# Nanobody substitutions against Legionella KdsC

The target is 3-deoxy-D-manno-octulosonate 8-phosphate phosphatase KdsC from Legionella.

Target sequence: MSNLTTKTKINDPIQRASKIKCLICDLDGVMTDGSIYMSQSGFDLKVLNALDGVGINMLIKNDIKFAILTTSEISSITHHLERFGVICYTGLSDKLPSYYHLKEELQLDDEAIAYCGDDLPDLCVMSRVGLSIAVANAVVQVKEISHWQTKKEGGHGAVREVCEFILSAQNKLESTIEDYYRRTA

Starting nanobody, numbered sequentially rather than by an antibody scheme: EVQLLESGGGEVQPGGSLRLSCAASGFTFSISDMSWYRQAPGKQREWVSTILKSGTTYYAESVKGRFTISRDNAKNTLYLQMSSLRAEDTAVYYCATLQPAPGSGPNIPSEYWGQGTLVTVKP

Modelled complex:
């Protein structure tokens, strides 16, 4: 918490992050860099960052749920997502019904939920969550409503940065990293 | 197999009312969240309303106070009561639910859609 206690105010991102029990991310532009890799059969190739995978595992080890809400069809990578224990809603025309469904399944209020987005389809959920986060590459409208913005871009460790921010705000980051020193992870 | 069949659409005067129904089968209706969407000609499909398995309801701002979503778990039927209808409510209305897709893991639900029912509010 070395740099956080002097930069923040009441109702600040750190205080909001201390309450989070579920992190929701967009896929394209957040988990990925937003690139589209097209083929003759369509485009369904996604490039994820391994740093984010370890970040998500750290959340799950600390009983913080992780979910993806995406307008993309991603059937080609569903088995990879399952390895992380990730809840994933795909092919969405609107993210709100899936957000409400997820809240009910997890028995969480808005205050306990963080959302990390990059583009206009994220606004409907980001305006409702307890902690809204824009990745560095987010469009201006997303940045304007966010409580916090990453320094790293989507697909380049932004989700890892969010995971560490949440765990740090909850005083769980150091102990979680220590487990990797002991090779308990 | 998830099946959703909408009915109750038709033509109506401004200020009028209609009740839409959606007959559901192929999943356990009573423990499923259900939604209505609509698509006007030349427009993207938009969310209208959701009712959770708990009975909690949510509405898009454009329909709050005019539309009421409800369900009858004994009949596996979702309803949308529309009142104070306006020209901008003209659309094909779709019933939808989130269910595990065939061949997907239990944590990867997908949206399933009916074929829609047309509501036309006369100018």
């Amino acid at each position: 918490m070395s740099n956080l206690t002097t930069k923040t105010k009441i109702n600040d991102p750190i205080q909001r992050a201390s309450k989070i029990k579920c992190l929701i991310c967009d896929l394209d532009g957040v988990m990925t860099d937003g690139s589209i890799y097209m083929s003759q059969s369509g485009f369904d190739l996604k490039v994820l960052n391994a740093l984010d995978g370890v970040g998500i595992n750290m959340l799950i080890k600390n009983d913080i749920k992780f979910a993806i809400l995406t307008t993309s069809e991603i059937s080609s990578i569903t088995h990879h997502l399952e390895r992380f224990g990730v809840i994933c809603y795909t092919g969405l025309s609107d993210k709100l019904p899936s957000y409400y469904h997820l809240k009910e399944e997890l028995q969480l209020d808005d205050e306990a939920i963080a959302y990390c987005g990059d583009d206009l389809p994220d606004l409907c959920v980001m305006s409702r969550v307890g902690l809204s986060i824009a990745v560095a590459n987010a469009v201006v409208q997303v940045k304007e409503i966010s409580h916090w913005q990453t320094k790293k871009e989507g697909g380049h460790g932004a989700v890892r940065e969010v995971c560490e921010f949440i765990l740090s705000a909850q005083n769980k980051l150091e102990s979680t990293i220590e487990d990797y020193y002991r090779r308990t992870a | 197999e998830v099946q959703l069949l909408e009915s109750g659409g038709g033509e109506v005067q401004p200020g009028g009312s209609l009740r839409l129904s959606c007959a559901a089968s192929g999943f356990t209706f009573s423990i499923s969240d259900m939604s209505w969407y609509r698509q006007a000609p030349g427009k993207q499909r938009e969310w209208v309303s959701t009712i959770l398995k708990s009975g909690t309801t949510y509405y898009a701002e454009s329909v709050k106070g005019r539309f009421t979503i409800s369900r009858d778990n004994a009949k596996n039927t979702l309803y949308l009561q529309m009142s104070s209808l306006r020209a901008e409510d003209t659309a094909v209305y779709y019933c939808a639910t989130l269910q595990p897709a065939p061949g997907s893991g239990p944590n990867i639900p997908s949206e399933y859609w009916g074929q829609g029912t047309l509501v036309t509010v006369k100018p």

All structures and binding outcomes here are computed predictions, not experimental measurements.

Design 1. Q: Is the target predicted to be bound less tightly after N107D and S110H in the starting nanobody, the first baseline? A: Yes, far less tightly. In the binder's CDR3 loop, N107 rests against target I87 and shares a backbone hydrogen bond with target C88, while S110 grazes target T90. The variant has no reliable pose, and this design alone cannot separate the two substitutions.

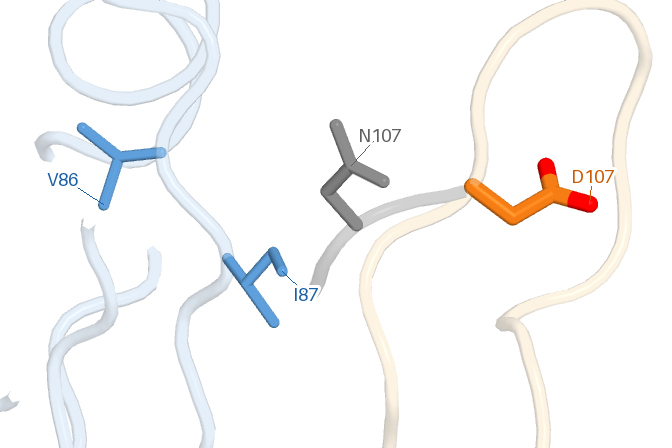
N107D overlaid on the baseline pose near target V86 and I87, with the old side chain gray, the new one orange and target residues blue. Throughout, dashed lines are the polar contacts of just the one model drawn; a bond that most other predictions lack is treated as absent in the text.

Design 2. Q: Do N107L and S110H reduce the binder's predicted affinity? A: Yes, they reduce it sharply. Leucine offers a nonpolar side chain beside target I87, where aspartate offers a charged one, but the binder again cannot be placed with confidence. Both designs include S110H, so either position could still be responsible.

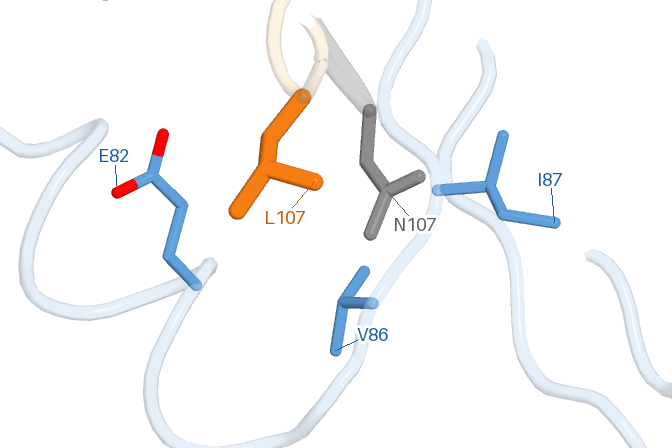
N107L overlaid on the baseline pose, with target E82, V86 and I87.

Design 3. Q: Is the variant with K53Y and G105Y a poorer predicted binder than the baseline? A: Yes, much poorer. Binder K53 in CDR2 lies against target E104 and forms a salt bridge with target E105, and the backbone of G105 in CDR3 hydrogen-bonds to target E82. Tyrosine removes the charge at one site and may crowd the other, but with no dependable pose, neither effect can be singled out.

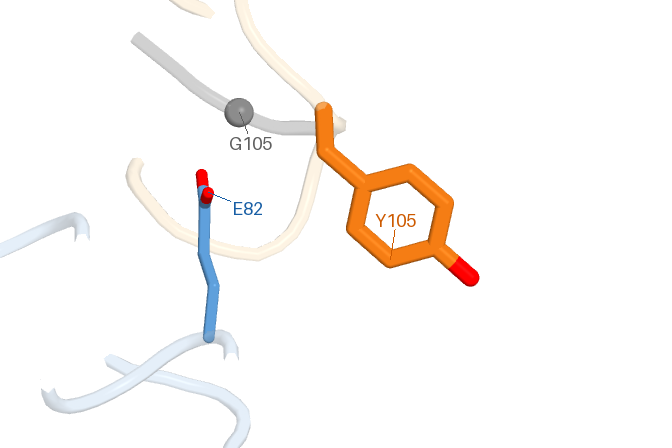
G105Y overlaid on the baseline pose, with target E82.

Design 4. Q: Is predicted binding lost with Y58W? A: Yes, it declines. Binder Y58 in CDR2 sits against Y100 on a target helix. Tryptophan is also aromatic, but its larger ring system may fit this spot poorly. Its own contacts are uncertain.

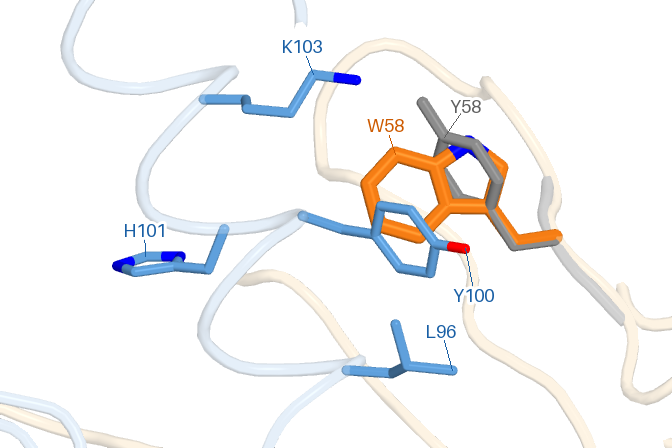
Y58W overlaid on the baseline pose, with target L96, Y100, H101 and K103.

Design 5. Q: Is the target expected to be bound less tightly after Y58F? A: Yes, far less tightly. Phenylalanine keeps the ring that meets target Y100 and drops only the hydroxyl, yet no reliable pose emerges. The ring contact does not explain so large a loss, though both replacements suggest a specific preference for tyrosine.

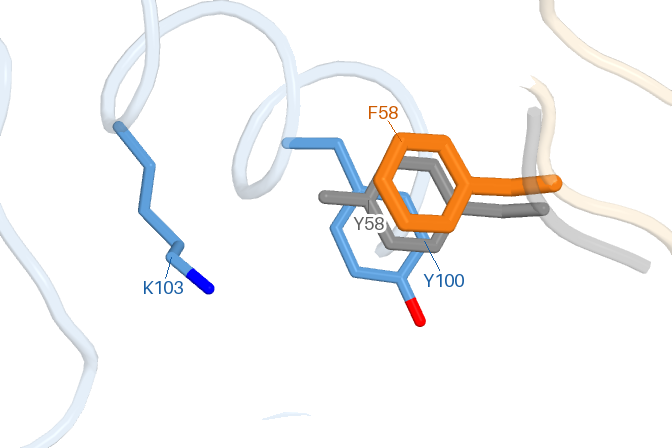
Y58F with target Y100 and K103.

Design 6. Q: Does N107L alone reduce the computed affinity? A: Yes, it reduces it greatly. The pose becomes uncertain even without S110H. Leucine could in principle keep the backbone bond to target C88, so the asparagine side chain probably matters in itself, perhaps by shaping the loop beside that target strand.

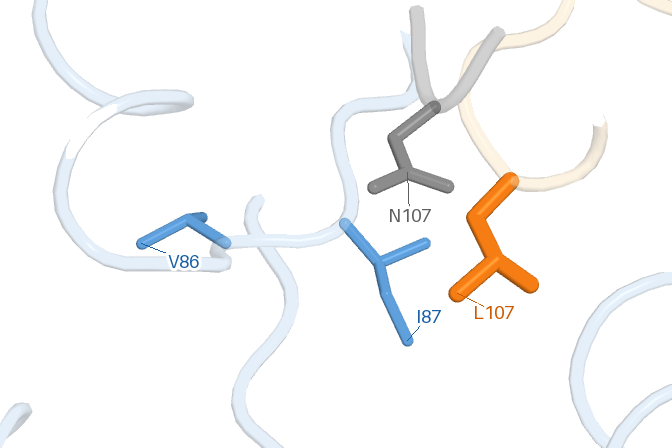
N107L with target V86 and I87.

Design 7. Q: Is the S54N variant modelled as a poorer binder than the baseline? A: Yes, a far poorer one. Binder S54 in CDR2 hydrogen-bonds to target E104 through both its backbone and its hydroxyl. Asparagine is polar too, but may be too long to preserve this arrangement. There is no trustworthy pose to confirm that.

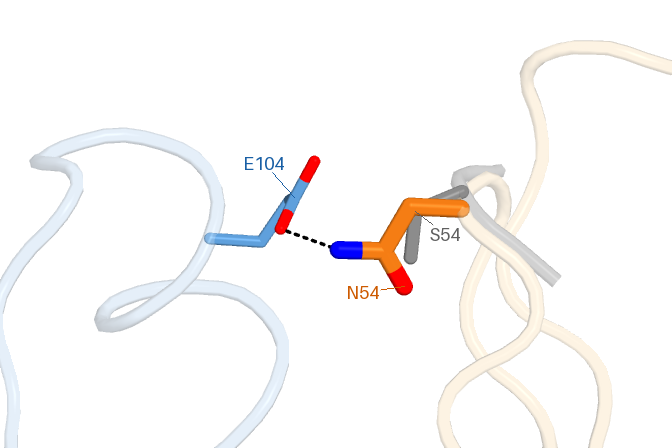
S54N with target E104.

Design 8. Q: Is modelled binding lost with D33N and L52N? A: Yes, it declines steeply. Binder D33 in CDR1 touches target H101 and lies near the like charge of target E104, while L52 in CDR2 nestles against target Y100 and E104. Losing leucine's nonpolar packing may outweigh any relief of repulsion, but the substitutions come together and the new pose is unresolved.

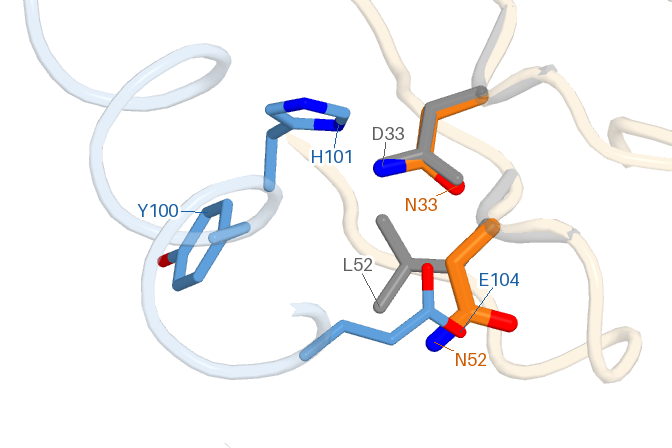
D33N and L52N overlaid on the baseline pose, with target Y100, H101 and E104.

Design 9. Q: Is the target predicted to be bound less tightly after S104R? A: No, more tightly. Binder S104 in CDR3 only brushes target E82, whereas the long, positive arginine reaches target E73 and forms a salt bridge. This pairing plausibly accounts for the gain, even as binder E111 loses its packing against target L92. S104R joins the baseline.

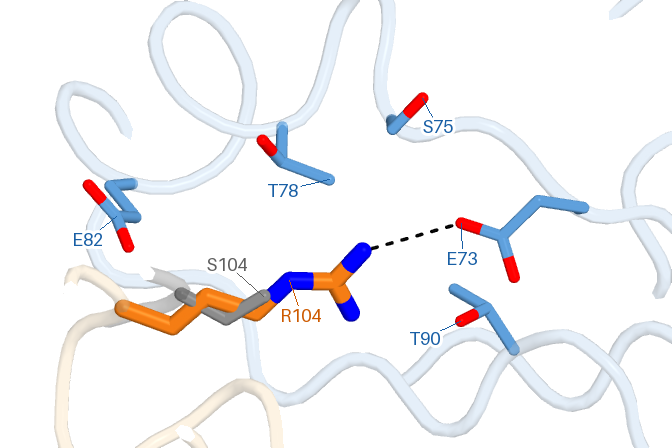
S104R with target E73, S75, T78, E82 and T90.

Design 10. Q: Does P109W reduce the predicted affinity? A: No, it raises it greatly. Binder P109 in CDR3 leans on target Y89. Tryptophan keeps that contact, reaches target H101 and forms backbone hydrogen bonds with C88 and T90 of the target strand. Proline has no backbone NH, so the gain may reflect better strand pairing as well as the larger ring. Binder S110 gains a hydrogen bond to target T90, and binder E111 regains target L92 and bonds to the backbone of target S93, although binder D33 loses a hydrogen bond to target H101. P109W is carried forward.

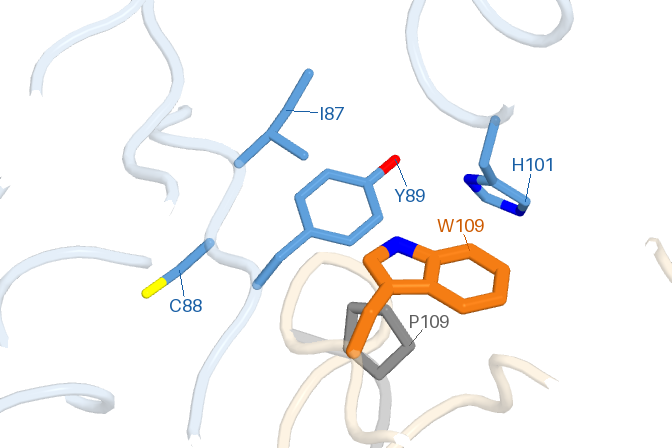
P109W with target I87, C88, Y89 and H101.

Design 11. Q: Is the S110H variant a poorer predicted binder than the baseline? A: No, a roughly equivalent one. Histidine trades serine's hydrogen bond to target T90 for glancing contacts with target E73, T90 and G91, and binder E111 slips off target L92. The lost contacts therefore seem dispensable. This also points toward N107D as the cause in design 1, though that baseline differs. S110 stays.

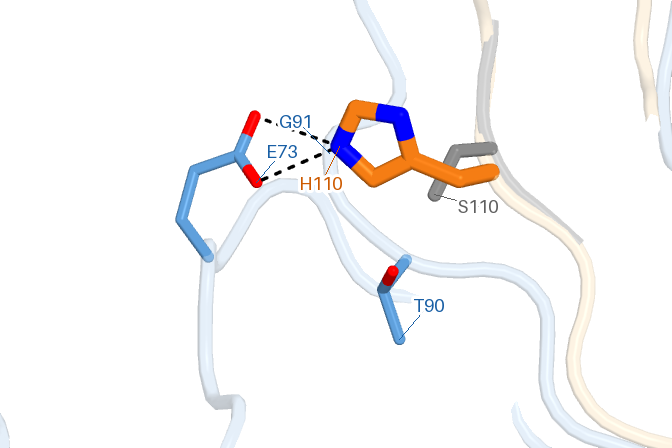
S110H with target E73, T90 and G91.

Design 12. Q: Is computed binding lost with R104K? A: No, it is about the same. In this baseline, binder R104 only skims target S75, T78 and E82, without the salt bridge seen in design 9. Lysine hydrogen-bonds to target T78. A long, positive side chain may matter more here than any particular partner. The baseline keeps R104.

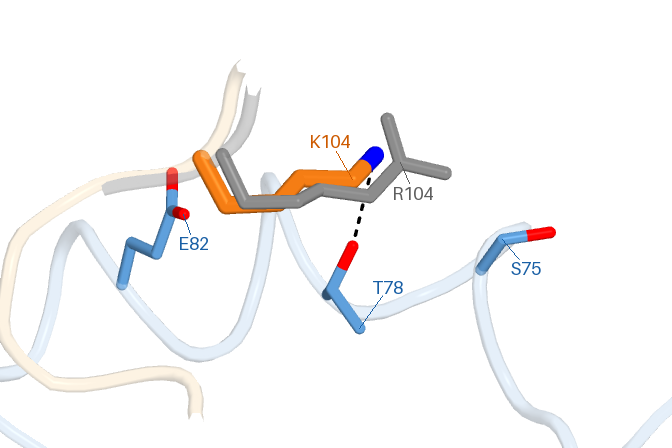
R104K with target S75, T78 and E82.

Design 13. Q: Is the target expected to be bound less tightly after D33A and A101L? A: No, more tightly. Binder A33 still touches target H101 but puts no negative charge near target E104. In CDR3, L101 settles against target S75, where alanine has no consistent contact. Binder L52 also gains target H101, while binder S110 loses its bond to target T90 and binder E111 leaves target L92. Reduced repulsion, added packing or both may explain the gain. Both substitutions enter the baseline.

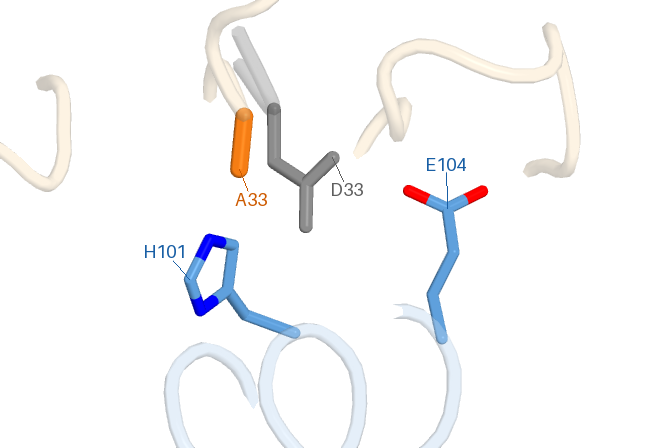
D33A with target H101 and E104.

Design 14. Q: Do L52F and S54K reduce the modelled affinity? A: Yes, by a large margin. Binder F52 keeps leucine's contacts with target Y100, H101 and E104, but K54 gives up serine's hydrogen bonds to target E104 and merely grazes target Q107. Binder K53 also lets go of target E104, and binder A33 of target H101. Given design 7, losing S54 is a likely cause, though L52F may contribute. Neither is kept.

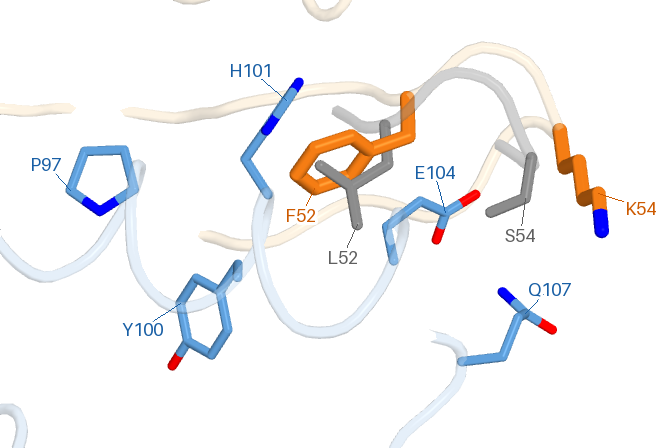
L52F and S54K with target P97, Y100, H101, E104 and Q107.

Design 15. Q: Is the T50Y variant predicted to be a poorer binder than the baseline? A: Yes, a poorer binder. Binder T50 in CDR2 hardly reaches target P97. Tyrosine hydrogen-bonds to that residue's backbone and presses against target P97, Y100 and H101. However, binder W47 loses target Y100, and binder A33 and L52 lose target H101. The ring appears to gain its contacts by displacing useful neighbours. T50 stays.

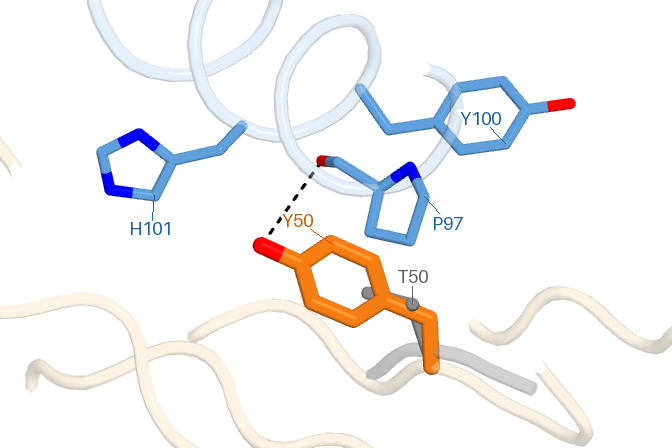
T50Y with target P97, Y100 and H101.

Design 16. Q: Is predicted binding lost with G105S? A: No, it is essentially preserved. Serine keeps glycine's backbone hydrogen bond to target E82 and adds packing against it, while binder L101 and R104 lose their contacts with target S75. These changes may offset each other, and the baseline retains G105.

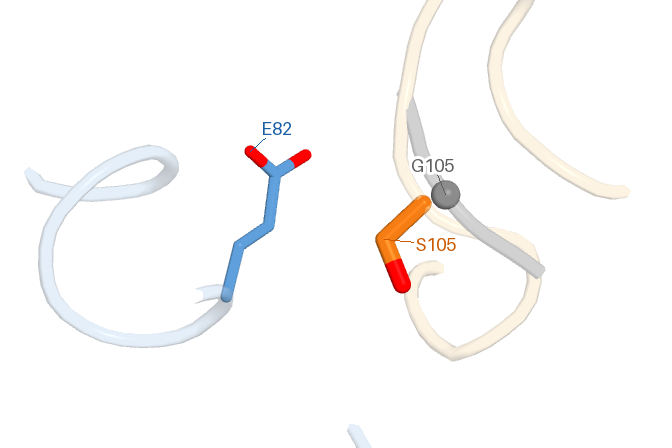
G105S with target E82.

The best of the series is design 13, which carries D33A, A101L, S104R and P109W. It is predicted to bind far better than the starting nanobody, with a confidently modelled interface.

Final sequence: EVQLLESGGGEVQPGGSLRLSCAASGFTFSISAMSWYRQAPGKQREWVSTILKSGTTYYAESVKGRFTISRDNAKNTLYLQMSSLRAEDTAVYYCATLQPLPGRGPNIWSEYWGQGTLVTVKP

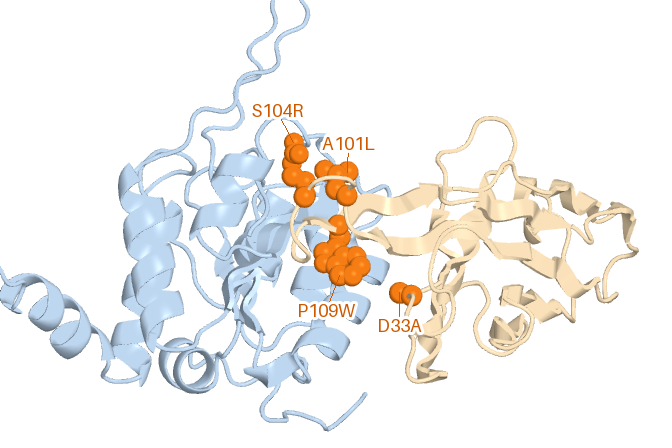
The whole final complex, with the target pale blue, the binder pale orange and the side chains that differ from the start as orange spheres.

What does this target want from a binder? Along the target strand from I87 to T90, the predictions favor a CDR3 that pairs backbone to backbone. They prefer asparagine at binder position 107, and tryptophan over proline at 109, where the ring meets target Y89 and H101. Nearby, binder I108 covers target T78 and E82. Arginine or lysine suits binder position 104, glycine or serine suits 105, and serine or histidine suits 110.

Around the target helix from L96 to E105, the predictions favor aromatic and nonpolar packing from binder W47, L52, Y58 and L98. The helix's acidic end is met by binder S54, whose short side chain bonds to target E104, and by the positive binder K53, which pairs with target E105. A small, neutral alanine at binder position 33 and leucine at 101 are favored together, with their separate shares unknown.

The predictions argue against replacing binder S54, Y58 or N107, even with similar residues, and against tyrosine's bulk at binder position 50. Less certainly, they disfavor a negative charge near target E104. Judge each new contact together with the neighbouring contacts it displaces.